# Recognizing an aromatic surface on a bacterial cupin

This site on a bacterial cupin mixes aromatic side chains with polar groups across strands and loops. A binder must cover the rings while compensating any polar group that it strips of water. The candidate here is a helical minibinder of 77 residues.

Target sequence: MQTSPFADNIVCRVLADDGTFPNNARLPLLLYPAAVILPDSDPARTFEDLFETNSWTNSWRNGIFGYHHYHSTAHEALGVCGGSARVQMGGPGGPEFDIRPADVIVIPAGVAHKNLESSGDFRVVGAYPAGQDWDMNFGKAGERPQADRNIADVACPEFDPVFGAAGPLARLWREIG

Starting binder sequence: DEDFLDEMQDKFPDSFKGKKVSKEKQKEFFEYFDKNIDRFYEDFKKQGPGSSSGKMTKEEYQKDFKDLFRQFFKNYQ

In silico complex, binder last:
Amino acid sequence: MQTSPFADNIVCRVLADDGTFPNNARLPLLLYPAAVILPDSDPARTFEDLFETNSWTNSWRNGIFGYHHYHSTAHEALGVCGGSARVQMGGPGGPEFDIRPADVIVIPAGVAHKNLESSGDFRVVGAYPAGQDWDMNFGKAGERPQADRNIADVACPEFDPVFGAAGPLARLWREIG
Amino acid sequence: DEDFLDEMQDKFPDSFKGKKVSKEKQKEFFEYFDKNIDRFYEDFKKQGPGSSSGKMTKEEYQKDFKDLFRQFFKNYQ
Repeated sequence: MQTSPFADNIVCRVLADDGTFPNNARLPLLLYPAAVILPDSDPARTFEDLFETNSWTNSWRNGIFGYHHYHSTAHEALGVCGGSARVQMGGPGGPEFDIRPADVIVIPAGVAHKNLESSGDFRVVGAYPAGQDWDMNFGKAGERPQADRNIADVACPEFDPVFGAAGPLARLWREIG
Repeated sequence: DEDFLDEMQDKFPDSFKGKKVSKEKQKEFFEYFDKNIDRFYEDFKKQGPGSSSGKMTKEEYQKDFKDLFRQFFKNYQ
């Protein structure tokens, strides 16, 4: 007998435009706690392989930037492969989350994010659906309304970065109810 | 009077666009950032309501910024 791989306790938060950061009023931020079983050796490769299997590519390994920032041209998946961090989503008034190894965050285009504090060994793998190129925006004058147009044009991913065709992303992003 | 990001965008306008940036210009970008790290870190510590930006050390801030832009530039090679 097998249990479903889908976490029952996912976080799903729609983050509205706060006047400075557009965020994404249509697509919710998704957090999958303990979404994968990470090996002791090379946990980053586990995320890279998983994301690639689900067509989230153009990947990298790093921390999360310490300024509020958003990507207007791409959706983003982050897999926590080491350490821990406290992150703020949606701008300075937005919710804060503690993230730890095996967590996955799916960040819709436009949603601001910032590393508030992290352990010295904090590391994520980041990837983008169909290898979308990503830009950098910081909530400055002149970014909008072009950023808003970009966000509206970002293609919906075909697959959830963790769960593939049948995951929470498919329910919550593609089947807008 | 301008914050760090405005200053960097004024000095290196192409480095914040989704465009290929020459290796020479990338080097200038990082050298300018490193040369001014103390001033930029002090500005960073003043930013943002909510959680304190001062919890990140200067060394962590410097590494995070440079790693991010190395990846950004690599995306457009």

All structures are predicted, and the rankings drawn from their interfaces are computed rather than measured. Each trial alters the best design so far, and a mutation is carried forward only if it ranks higher.

## 1. Gln71 to Met

Gln71, in the binder's third helix, lies against target Trp60 and Trp134. With Met, the design ranks about the same. Met touches both rings too, which suggests that the amide is dispensable in the starting design.

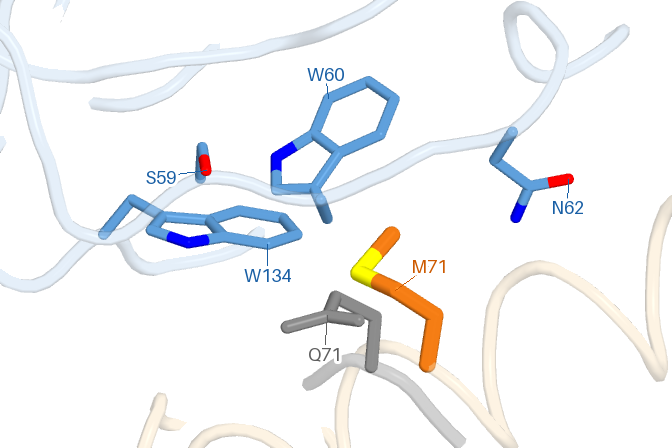
Gln71 to Met, with the old side chain gray, the new one orange, and target residues, including Trp60 and Trp134, blue. Here and below, any dashes link polar atoms that lie close in one sampled model; the description keeps to bonds found in a majority of the models.

## 2. Asp67 to Ile

Binder Asp67, also in helix 3, hydrogen-bonds through its backbone to target Asn62. Ile leaves predicted affinity essentially unchanged. It rests against Asn62 while the backbone of binder Asp64 takes up a hydrogen bond to that residue, perhaps an even exchange.

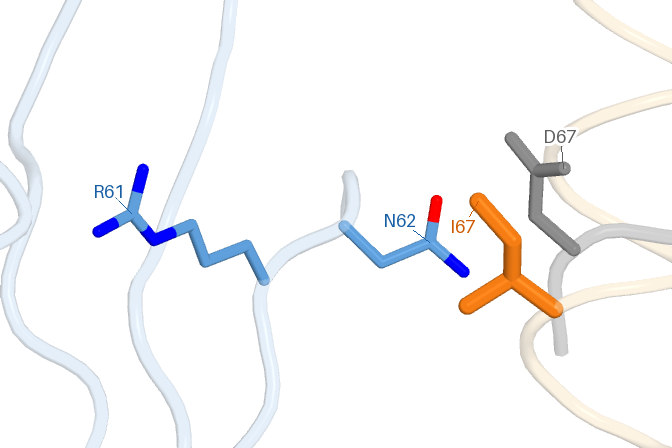
Asp67 to Ile, beside target Arg61 and Asn62.

## 3. Gln47 to Met

In binder helix 2, Gln47 leans on target Tyr67. The Met variant ranks level with the start. The contact persists, so a flexible chain of similar length seems to serve equally well.

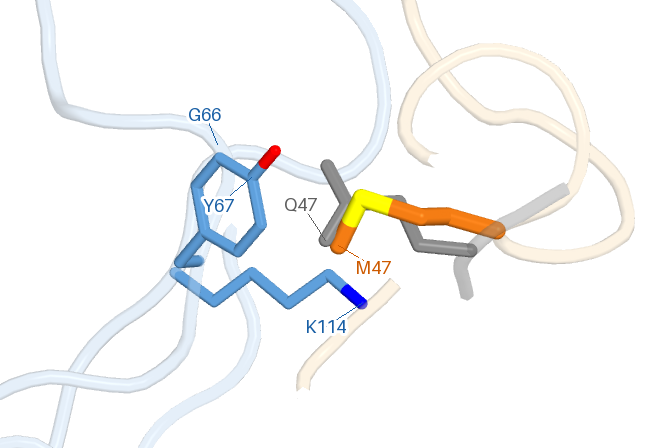
Gln47 to Met near target Tyr67 and Lys114, with the old binder overlaid on the new pose.

## 4. Gln71 to Phe

This mutation puts a ring where binder Gln71 meets target Trp60 and Trp134. The ranking hardly moves. Phe retains only Trp60, while binder Asn75 gains a hydrogen bond to target Asn58. As with Met, extra hydrophobicity brings no evident benefit.

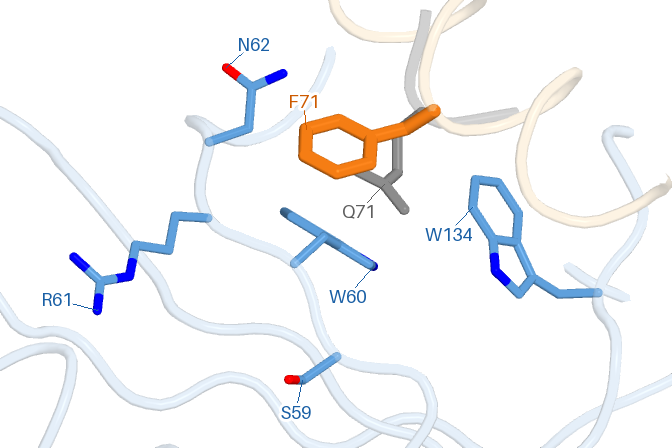
Gln71 to Phe, with target Trp60, Asn62 and Trp134.

## 5. Tyr76 to Leu

Near the end of helix 3, binder Tyr76 contacts target Asp133 and hydrogen-bonds to the backbone of target Trp134. Leu is expected to have little effect on affinity. It merely grazes Asp133 and lacks a hydroxyl, implying that the original bond contributes little.

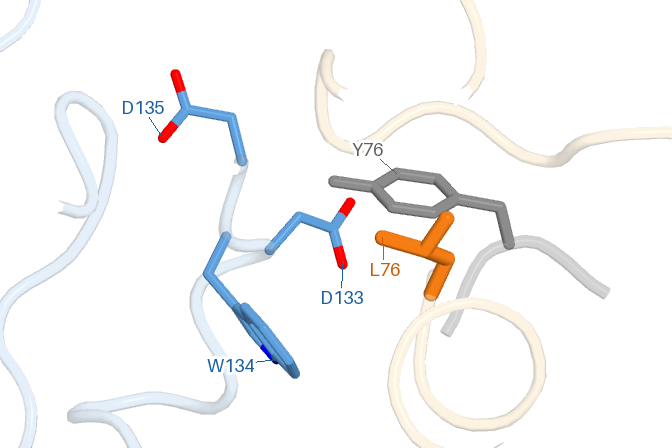
Tyr76 to Leu, beside target Asp133, Trp134 and Asp135.

## 6. Phe4 to Arg

Phe4, in binder helix 1, sits against target Tyr67. With Arg, the design ranks lower. The complex cannot be modelled reliably, so a penalty for placing charge at this aromatic contact remains conjecture.

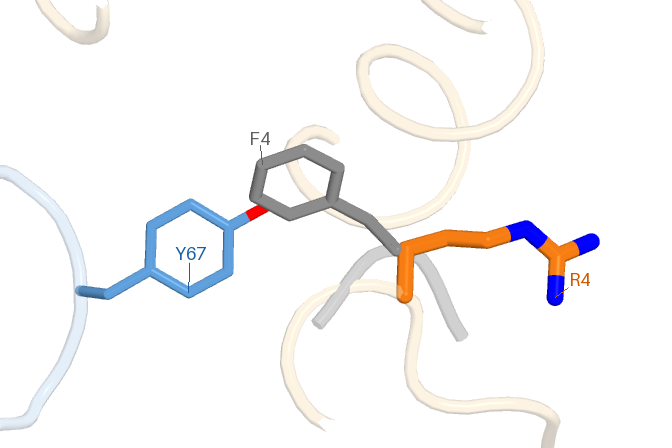
Phe4 to Arg, with target Tyr67.

## 7. Leu68 to His

Binder Leu68, in helix 3, makes nonpolar contacts with target Phe65, Trp134 and Met136. His is expected to enhance affinity greatly, and this variant becomes the best design so far.

His68 keeps target Phe65 and hydrogen-bonds through its own backbone to target Asn62. The binder settles into a different position: its Gln9 bonds to the backbone of target Met136 and touches target Phe138, and its Asp6 reaches target Lys140. Some contacts lapse, including that of binder Lys55 with target Glu117. A flat, partly polar ring may suit this loop better than a branched hydrocarbon, with the benefit probably spread across the rearranged interface.

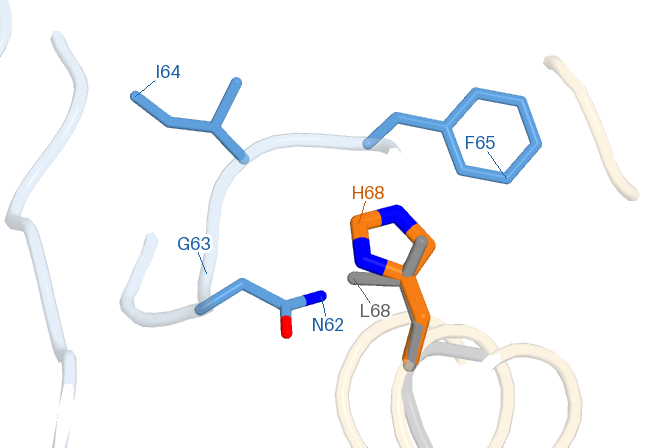
Leu68 to His near target Asn62 and Phe65, with the old binder overlaid on the new pose.

## 8. Glu2 to Ser

Glu2, in the binder's N-terminal loop, has no consistent partner on the target. The Ser variant ranks far lower than the best design so far. Its backbone bonds to target Lys140, and binder His68 trades its bond to target Asn62 for bonds to the nearby target backbone. Binder Gln9 and Gln71 lose their bonds to the backbone at target Met136 and Arg61, respectively. These losses may outweigh the gains, though their link to Ser2 is unclear.

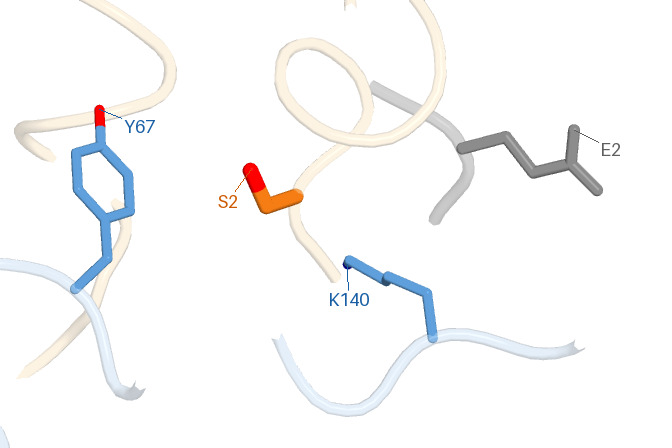
Glu2 to Ser near target Tyr67 and Lys140, with the old binder overlaid on the new pose.

## 9. Gly48 to Asn

Gly48, in the binder loop after helix 2, makes no lasting target contact. Asn is expected to reduce affinity. It hydrogen-bonds to target Lys114, but the binder moves. Despite new contacts elsewhere, its Gln9, His68 and Gln71 lose their bonds to target Met136, Asn62 and Arg61, respectively, which plausibly costs more than is gained.

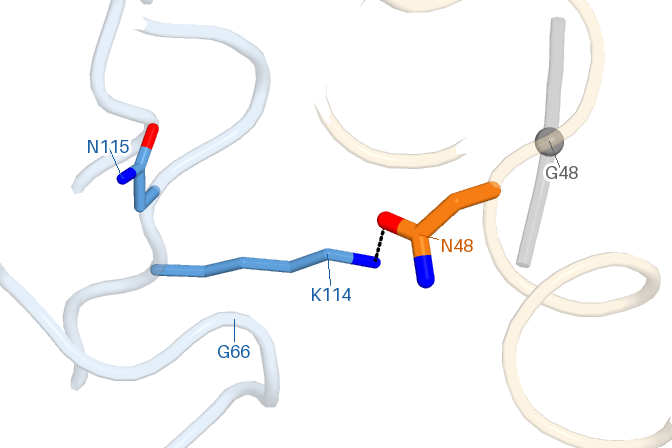
Gly48 to Asn near target Lys114 and Asn115, with the old binder overlaid on the new pose.

## 10. Ser53 to Val

Ser53, in the same binder loop, also lacks a regular partner. Val sends the design far lower in rank. It meets target Asn115, but the bonds from binder Gln9 to target Met136 and binder His68 to target Asn62 disappear again. A β-branched residue may restrict the loop and disturb the wider fit.

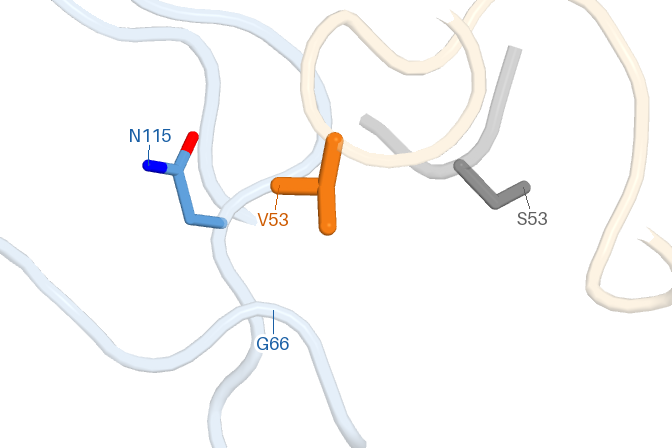
Ser53 to Val near target Gly66 and Asn115, with the old binder overlaid on the new pose.

## 11. His68 to Trp

Binder His68 touches target Phe65 and bonds through its backbone to target Asn62. With Trp, the design ranks higher and becomes the best design so far.

Trp68 preserves both interactions, lies against target Asn62 and Gly63, and hydrogen-bonds to the Gly63 backbone. Binder Ser52 also gains a bond to the backbone of target Leu116. His and Trp both offer a ring with an NH donor, which Leu lacks, and the larger indole probably covers this loop more fully while satisfying a backbone carbonyl.

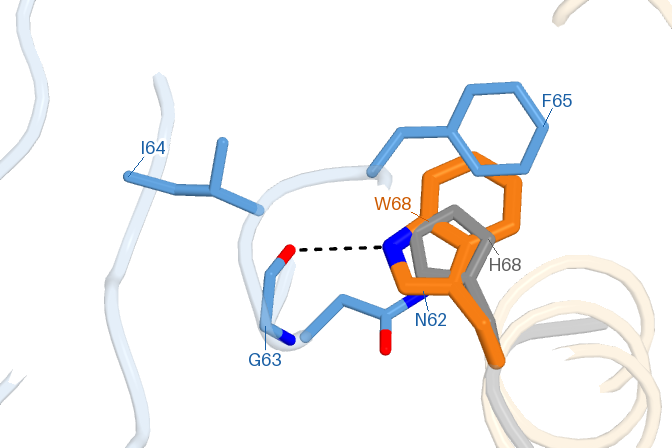
His68 to Trp, beside target Asn62, Gly63 and Phe65.

## 12. Phe72 to Tyr

One helical turn along, binder Phe72 rests on target Trp134. Adding a hydroxyl is expected to reduce affinity relative to the Trp68 design. Tyr keeps that contact, while binder Phe4 leaves target Tyr67 and other contacts form. The hydroxyl may shed water without finding a partner, though the contacts do not settle the cause.

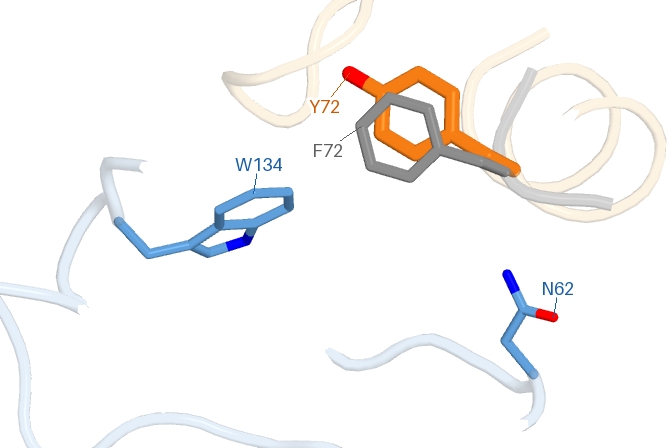
Phe72 to Tyr, with target Asn62 and Trp134.

## 13. Gly48 to Asn, alongside Trp68

Binder Gly48 still has no stable target contact in the Trp68 design. This time Asn leaves the ranking about level. It again bonds to target Lys114, while binder Ser52 loses its bond to target Leu116. The bonds lost in trial 9 survive, suggesting that Trp68 makes the arrangement more tolerant.

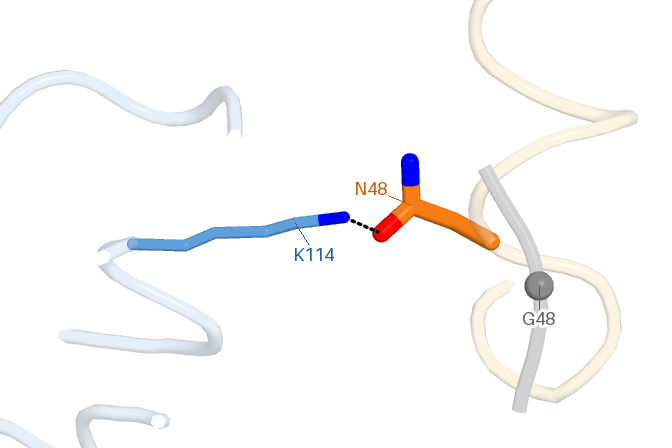
Gly48 to Asn near target Lys114, with the old binder overlaid on the new pose.

## 14. Lys17 to Phe

Lys17, in the binder loop after helix 1, only brushes target Trp134. Phe is expected to reduce affinity sharply. Its ring meets target Asp135, and binder Gln9 loses its bond to target Met136. Replacing a positive charge with a nonpolar ring beside a carboxylate is probably unfavorable.

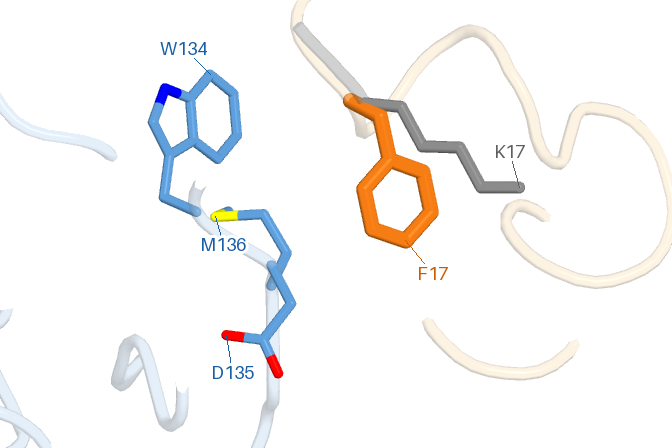
Lys17 to Phe, beside target Trp134, Asp135 and Met136.

## 15. Gln47 to Tyr

Binder Gln47 still lies against target Tyr67. The Tyr variant ranks lower. The new ring gives up that contact and scarcely reaches target Lys114. Since Met was tolerated earlier, this position may suit a slender, flexible chain better than a rigid ring.

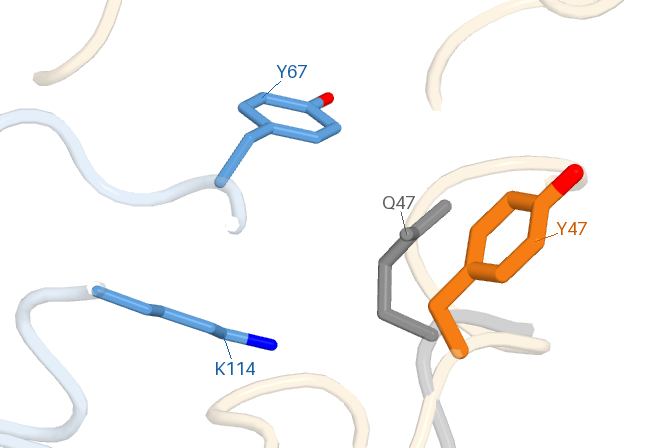
Gln47 to Tyr, with target Tyr67 and Lys114.

## 16. Phe4 to Ile

Here an aliphatic chain replaces binder Phe4, which contacts target Tyr67. Predicted affinity stays much the same. Ile finds no regular partner, and binder Leu5 loses touch with target Phe65. The ring thus seems dispensable, and the earlier Arg result may reflect charge, although the parent designs differ.

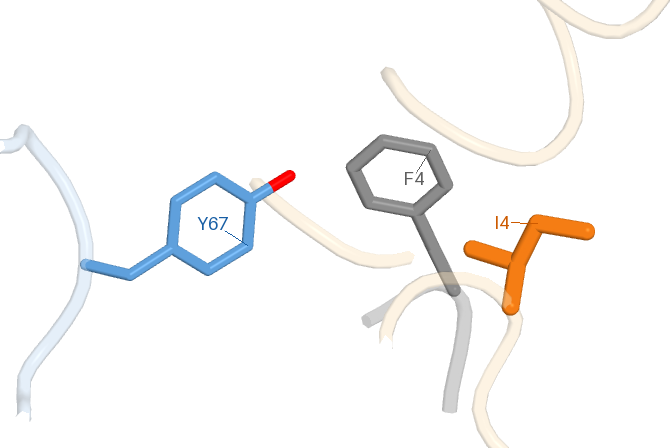
Phe4 to Ile, with target Tyr67.

## 17. Phe65 to Val

The binder's own Phe65, in helix 3, touches target Phe65 and Tyr67. With Val, the design ranks about the same. Val makes no persistent contact, and binder Gln9 loses its bond to target Met136. Gains at target Lys140, a contact with binder Leu5 and a salt bridge with binder Asp6, may compensate.

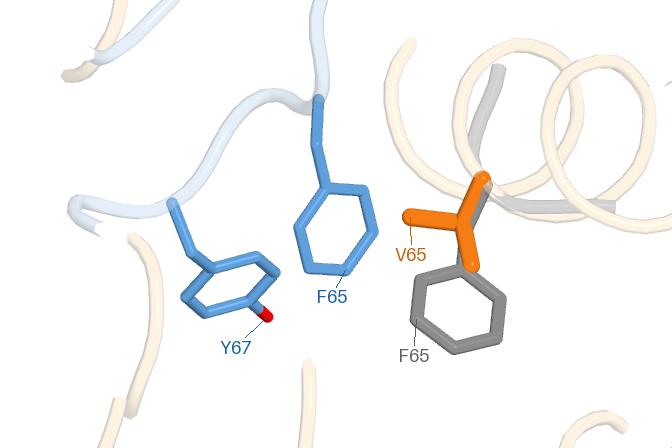
Binder Phe65 to Val, near target Phe65 and Tyr67.

## What the predictions favor

The best design overall comes from trial 11. It differs from the start only by Leu68 to Trp and ranks far higher, with a confidently predicted interface.

Final binder sequence: DEDFLDEMQDKFPDSFKGKKVSKEKQKEFFEYFDKNIDRFYEDFKKQGPGSSSGKMTKEEYQKDFKDWFRQFFKNYQ

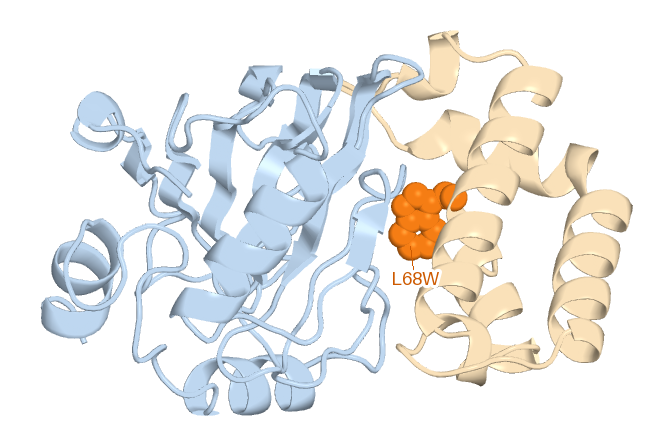
The final complex, with the target pale blue, the binder pale orange and binder Trp68 as orange spheres.

Above all, the predictions favor an aromatic ring bearing a hydrogen-bond donor at binder position 68, facing the target stretch from Asn62 to Phe65. Around it, binder Phe44, Gln47 and Tyr61 meet target Tyr67, binder Leu5 and Phe16 cover target Phe138, and binder Phe72 rests on target Trp134. Phe is preferred to Tyr at binder position 72, and a flexible chain suits position 47. Binder positions 4, 65 and 76 each tolerate a smaller hydrophobic residue in the design tested.

Binder Gln9, Ser52, Gln71 and Asn75 supply polar side chains that bond to the target backbone. The Gln9 bond vanishes in several lower-ranked variants but also in a level one, so it cannot alone explain the rankings.

On the binder, the predictions disfavor Arg at position 4, Phe at 17 and Tyr at 47. They also favor retaining Glu2 and Ser53, although neither steadily touches the target: a new loop contact can come at the expense of hydrogen bonds elsewhere in the interface.